# Nanobody variants against RKP

Target, the *Arabidopsis thaliana* E3 ubiquitin-protein ligase RKP: KLHGDLDVSVSQREGISVVHHGVGPPIVGLEEFSICGDIRIVKPPLVLESLALFSSARANACIWKGKWMYEVALETSGIQQLGWATLACPFTDQKGVGDADDSYAFDGRRVSKWNKEAEPYGQSWVAGDVIGCCIDLNCDEIYFYRNGVSLGAAFTGIRKLGPGFGYYPAISLSQGERCELNFGAYPF

Starting nanobody binder, numbered sequentially along the chain: QVQLQESGGGLVQAGGSLRLSCTTSGFTFSNYAFSWFRQAPGEEREFVGAISWSGGSTDYADSVKGRFTISRDNAKNTFYLQMNSLKTEDTAVYYCAADRTYEYGSAHDYDYWGQGTQVTVSS

Here is the predicted structure of the unmutated complex.
Amino acid sequence: KLHGDLDVSVSQREGISVVHHGVGPPIVGLEEFSICGDIRIVKPPLVLESLALFSSARANACIWKGKWMYEVALETSGIQQLGWATLACPFTDQKGVGDADDSYAFDGRRVSKWNKEAEPYGQSWVAGDVIGCCIDLNCDEIYFYRNGVSLGAAFTGIRKLGPGFGYYPAISLSQGERCELNFGAYPF
Amino acid sequence: QVQLQESGGGLVQAGGSLRLSCTTSGFTFSNYAFSWFRQAPGEEREFVGAISWSGGSTDYADSVKGRFTISRDNAKNTFYLQMNSLKTEDTAVYYCAADRTYEYGSAHDYDYWGQGTQVTVSS
Repeated sequence: KLHGDLDVSVSQREGISVVHHGVGPPIVGLEEFSICGDIRIVKPPLVLESLALFSSARANACIWKGKWMYEVALETSGIQQLGWATLACPFTDQKGVGDADDSYAFDGRRVSKWNKEAEPYGQSWVAGDVIGCCIDLNCDEIYFYRNGVSLGAAFTGIRKLGPGFGYYPAISLSQGERCELNFGAYPF
Repeated sequence: QVQLQESGGGLVQAGGSLRLSCTTSGFTFSNYAFSWFRQAPGEEREFVGAISWSGGSTDYADSVKGRFTISRDNAKNTFYLQMNSLKTEDTAVYYCAADRTYEYGSAHDYDYWGQGTQVTVSS
């Protein structure tokens, strides 16, 4: 799916600049027709609540080069898997972002990073926290931030896919979890 | 050192009940989902049921739905399988498993396993 070139806003909090190397609409939103599970969506702002045991969704834009960041404001503090996934990454009732090798996630309830397997990473989160989800395909790294403070590189040497086959912002939510997504529509 | 230990197994007549317990140590209990699996001789390990880390969701294999109930007690670091209306087909070694992933129903994805407890249902 291709609609045109993507420009992603610069994050002023961390000095992150984003080079335009992606595909998607000028204003990034959620790809609602490919949601796995059952998500209640409120717009604006973009607020998601999982009504199924486990639900997953992708943004409707991706990048294959350069840097991109989005933020997730947590309304609840349970199990959520926040990160990046390819278009082909399989989502099921029981598998979401970070469960397959072509996806990467942070989960602050279990204090772990996920890429097929779990490893300890990051800090516990609480409701009200803002989680920054950053991908840097110039350095092949994925980072997360909690309330503007870096948690360090979560993943290095991430797999590149090339033009048109990039990484999408992606999240998975356990039942009853709620969050607000900011893909750059307002300042970070 | 992470440990899961099953208890409560034994011999019971068909139609009877048993309650299995899985006592845990060595990790933060409230951060894990838990599952029961069972294995009859010569068979592959079979999913029985699971409970989410919060206790808000449960899932069961079709063969046990309506007869078995899973619960957890975070204060005691223990999770339970209440087995009612037992059938001879329920005879197996029952295992508890802890999982930091949300992939319920897949044995290869669980982080930690107990040693098993035998349940034998006689006709």

All structures and binding outcomes were computed, and none was measured.

## Variant 1

Mutating binder threonine 28 to aspartate and threonine 101 to glycine left predicted binding as poor as at the start. Neither design could be placed reliably on RKP, so contacts offered no explanation. The starting design remained the current lead.

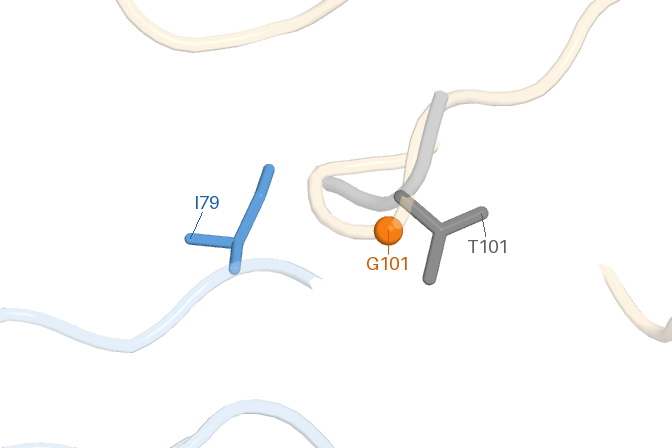
Threonine 101 to glycine near target Ile79, with the old side chain gray (overlaid on the new pose), the new residue orange and the target blue. In every panel, a dashed line is a polar contact in that particular model; only those that persist from model to model count as bonds in the text.

## Variant 2

Built into the current lead, asparagine 31 to histidine, threonine 101 to glycine and histidine 108 to aspartate gave equally poor predicted binding. There was still no credible binding mode, and the mutations were dropped.

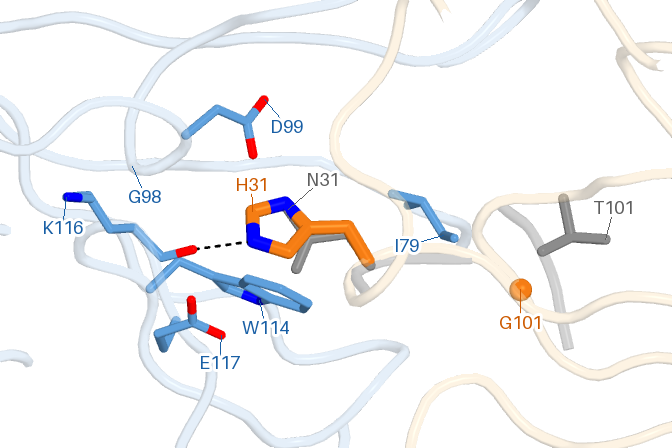
Asparagine 31 to histidine and threonine 101 to glycine, overlaid near target Ile79, Asp99 and Trp114.

## Variant 3

Given serine 30 to lysine and asparagine 31 to histidine, the binder was predicted to bind far better. A defined pose emerged, with both CDR1 residues at the interface. Lys30 lay against target Trp114, hydrogen-bonded to the backbone of target Lys116 and formed a salt bridge with target Glu117. His31 packed against target Asp99 and Trp114 and hydrogen-bonded to Asp99 and Arg110, also reaching the latter through its own backbone.

Lysine's long, charged chain and histidine's polar ring plausibly suited this aromatic and charged patch. His31 had not rescued variant 2, but neither mutation was tested alone. Both entered the current lead.

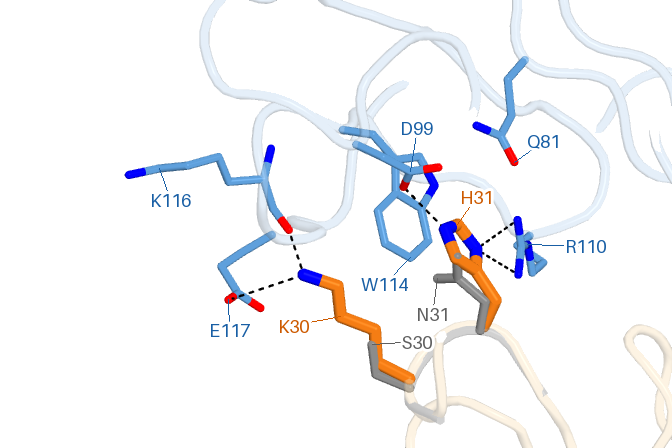
Serine 30 to lysine and asparagine 31 to histidine, overlaid near target Asp99, Arg110, Trp114 and Glu117.

## Variant 4

In predicted binding, lysine 30 to phenylalanine and histidine 31 to threonine put the binder on par with the current lead. Phe30 only grazed target Arg110 and Ser112, losing the lysine's polar bonds. Thr31 lost target Asp99 but kept the backbone hydrogen bond to target Arg110 and packed against it and Trp114. The pose changed, perhaps offsetting these losses. The pair was not kept.

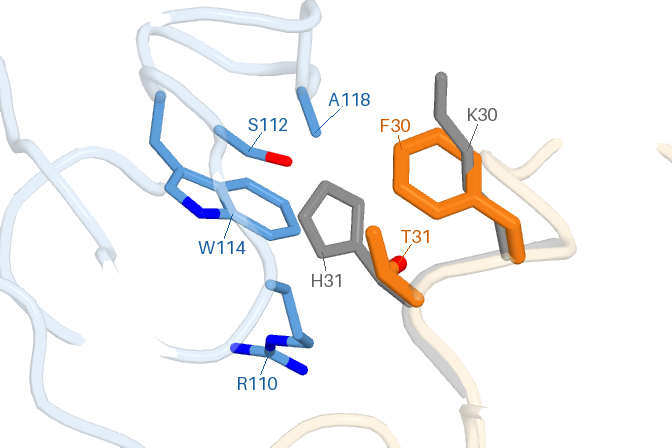
Lysine 30 to phenylalanine and histidine 31 to threonine, overlaid near target Arg110, Ser112 and Trp114.

## Variant 5

Introduced together, threonine 28 to aspartate, aspartate 59 to tyrosine and tyrosine 102 to leucine roughly preserved modelled binding. Asp28 kept one of threonine's two hydrogen bonds with target Gln94 and gained a salt bridge to target Lys95, but sat near the target's negative Asp99. Binder Lys30 lost its salt bridge to target Glu117, so the charge effects may have cancelled. Positions 59 and 102 had no lasting target contact before or after. The current lead stood.

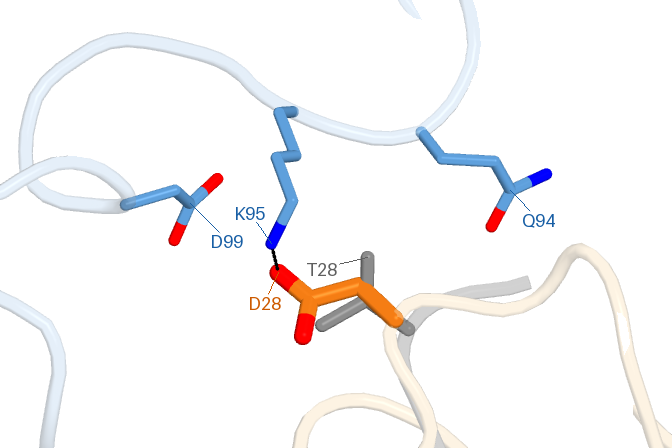
Threonine 28 to aspartate beside target Gln94, Lys95 and Asp99.

## Variant 6

With threonine 28 to aspartate and tyrosine 102 to leucine, the binder was expected to bind better. Asp28 again paired with target Lys95, and binder Lys30 again lost its salt bridge. This time Leu102 settled against target Ile79 and Arg110, plausibly adding nonpolar contact that the tyrosine had lacked.

Only position 59 differed from variant 5, suggesting that tyrosine there had erased the benefit, though not through any steady contact of its own. This variant became the current lead.

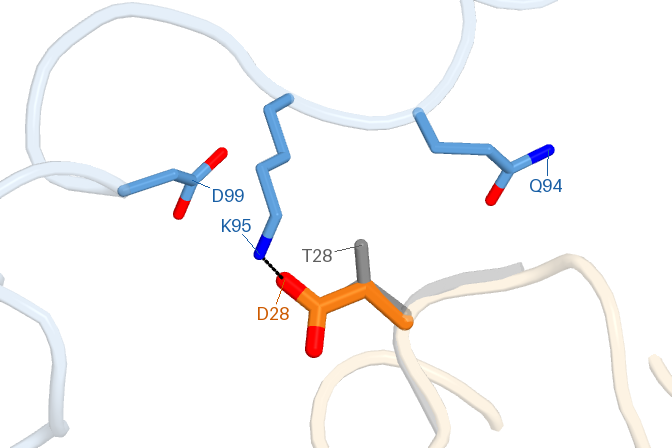
Threonine 28 to aspartate with target Gln94, Lys95 and Asp99.

## Variant 7

Alanine 107 to proline, histidine 108 to serine and aspartate 109 to glutamate left the binder level with the current lead in predicted binding. These CDR3 positions held no stable contact with RKP in either form. Elsewhere, binder Glu103 gained a salt bridge to target Arg109, while binder Asp111 left target Leu53 and binder Tyr112 lost its hydrogen bond to target Gln94. Nothing was carried forward.

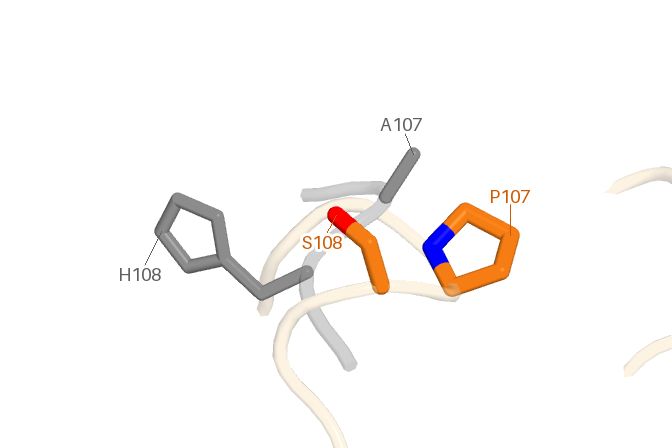
Alanine 107 to proline and histidine 108 to serine, with no target residue close enough to draw.

## Variant 8

Engineered into the current lead, arginine 100 to tryptophan loosened predicted binding. Arg100 had rested on target Phe54 and hydrogen-bonded to the backbone of target Gln94. Tryptophan kept Phe54 and added target Leu53 and Ser174, but lost the Gln94 bond. Binder Asp28 and His31 also lost their backbone hydrogen bonds, suggesting that the bulky ring disturbed the seating of CDR1. Arg100 stayed.

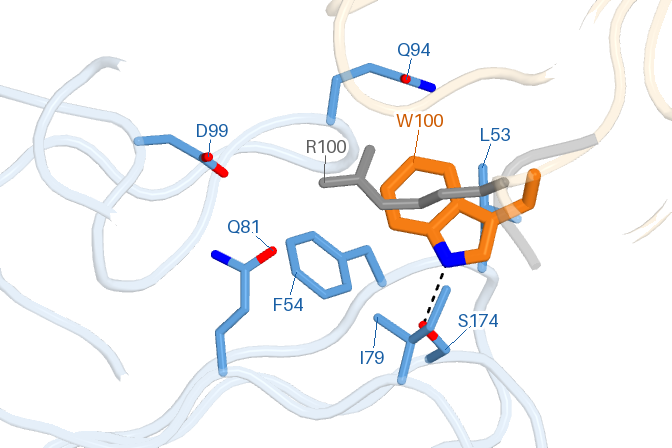
Arginine 100 to tryptophan among target Leu53, Phe54, Gln94 and Ser174.

## Variant 9

Given serine 57 to glutamate, threonine 101 to glycine and leucine 102 to glutamate, the binder was predicted to bind better. Position 57 remained without steady contact, and Gly101, like threonine, only brushed target Ile79. Glu102 traded leucine's packing for a glancing contact with target Arg109. At target Gln94, binder Tyr32 replaced Phe27 as a packing partner, and binder Tyr112 lost its hydrogen bond.

Negative charge near the target's arginines or a more flexible CDR3 might have helped, but the contacts did not clearly explain the gain. All three mutations joined the current lead.

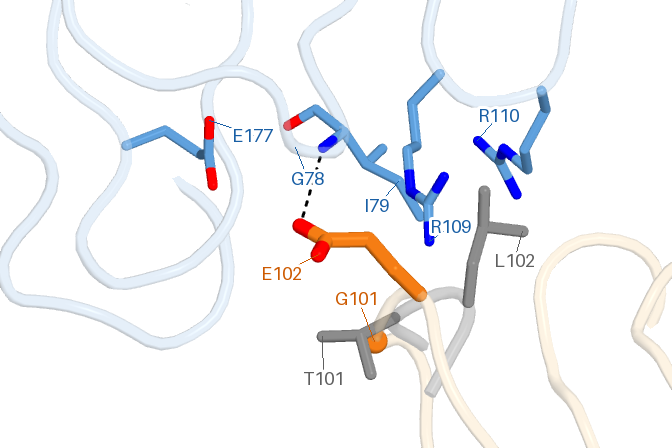
Threonine 101 to glycine and leucine 102 to glutamate near target Ile79, Arg109 and Arg110.

## Variant 10

For modelled binding, alanine 107 to proline and aspartate 109 to glutamate made the binder comparable to the current lead. Neither position engaged RKP before or after. Contacts around target Gln94 reshuffled, and binder Lys30 lost its hydrogen bond to target Lys116. The mutations were set aside.

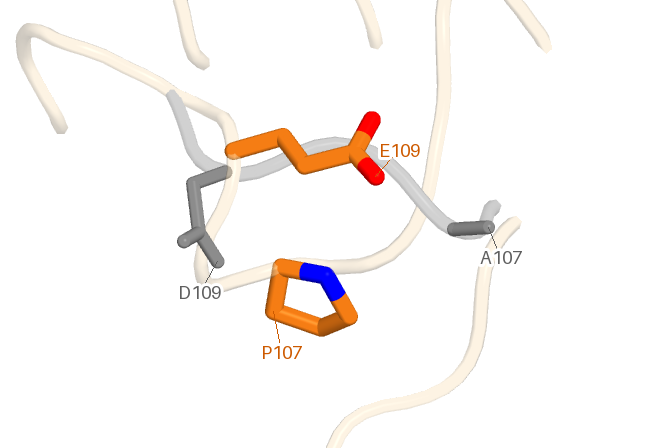
Alanine 107 to proline and aspartate 109 to glutamate in overlay, with no target residue in range.

## Variant 11

Added to the current lead, glycine 26 to alanine and arginine 100 to tryptophan greatly weakened predicted binding. Position 26 skimmed target Gln94 either way. Trp100 again lay against target Leu53 and Phe54, but sacrificed both the Gln94 hydrogen bond and the salt bridge that arginine now made with target Asp99. Binder Asp28 lost its bonds to target Gln94 and Lys95. Variant 8 pointed to tryptophan as the likely cause, although alanine may have contributed. Both were rejected.

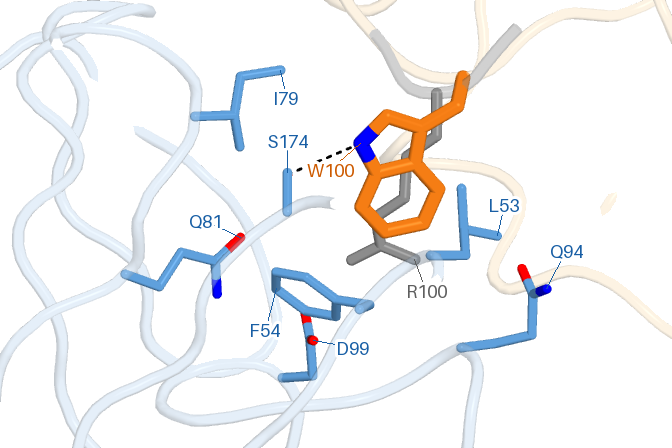
Arginine 100 to tryptophan among target Leu53, Phe54, Gln94 and Asp99.

## Variant 12

With glutamate 102 to leucine and glycine 105 to threonine, the binder was expected to bind much as before. Neither new residue made lasting contact. Binder Glu103 formed a salt bridge with target Arg109, possibly standing in for Glu102. The current lead was retained.

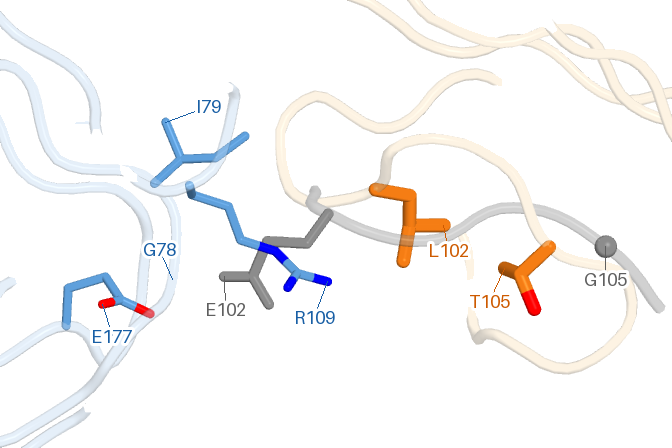
Glutamate 102 to leucine and glycine 105 to threonine, with target Ile79 and Arg109.

## Variant 13

Glutamate 102 to leucine, histidine 108 to aspartate and aspartate 109 to glutamate left predicted binding on par with the current lead. None of the new residues contacted RKP steadily. Binder Glu103 again paired with target Arg109, while binder Lys30 lost its bond to target Lys116. Glu102 appeared replaceable, but these mutations were not adopted.

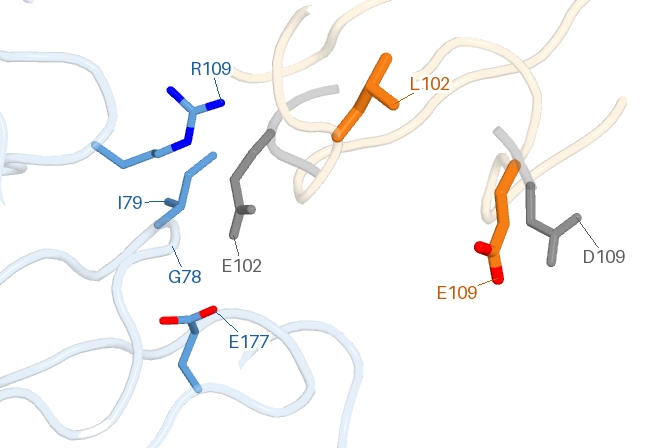
Glutamate 102 to leucine and aspartate 109 to glutamate, with target Ile79 and Arg109.

## Variant 14

Introduced alone, histidine 108 to serine preserved computed binding. Neither side chain had a steady partner on RKP, which probably explained the tolerance. His108 was kept.

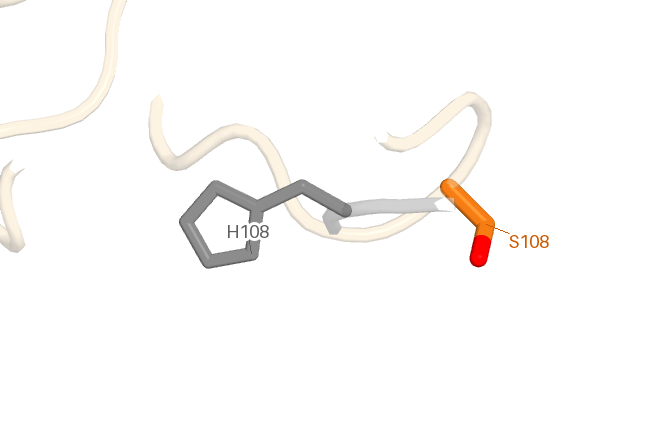
Histidine 108 to serine in overlay, with no target residue near enough to show.

## What the predictions favored

Variant 9 was the best overall, with far better predicted binding than the start and a moderately confident interface. It carried Asp28, Lys30, His31, Glu57, Gly101 and Glu102.

Final sequence: QVQLQESGGGLVQAGGSLRLSCTTSGFDFKHYAFSWFRQAPGEEREFVGAISWSGGETDYADSVKGRFTISRDNAKNTFYLQMNSLKTEDTAVYYCAADRGEEYGSAHDYDYWGQGTQVTVSS

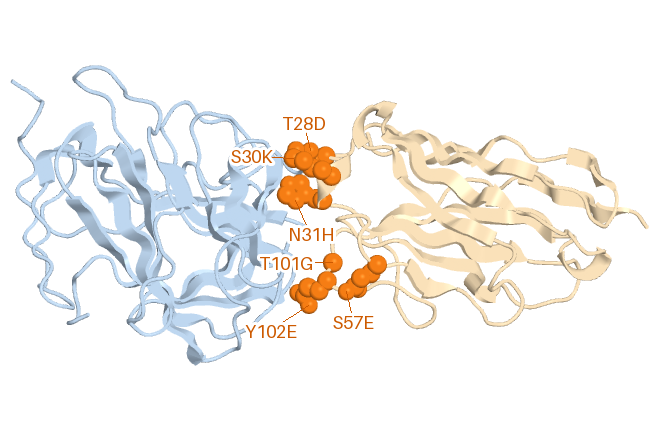
The final complex, with RKP pale blue, the binder pale orange and side chains that differ from the start as orange spheres.

In CDR1, the predictions favored an acid at 28 facing target Lys95, lysine at 30 against target Trp114 and Glu117, and a hydrogen-bonding histidine at 31 meeting target Asp99 and Arg110. Phenylalanine and threonine at 30 and 31 scored similarly in another pose. Unmutated binder residues added support: Tyr32 at target Gln94, Trp53 against target Arg110, Trp114 and Ala118, and Asp111 and Tyr112 on target Leu53.

In CDR3, they favored arginine at 100, which combined packing on target Phe54 with polar bonds to target Gln94 and Asp99. Binder Glu57, Gly101 and Glu102 were favored as a group, and changes at 105 and 107 to 109 brought no gain. The predictions argued against tryptophan at 100 and, more tentatively, tyrosine at 59.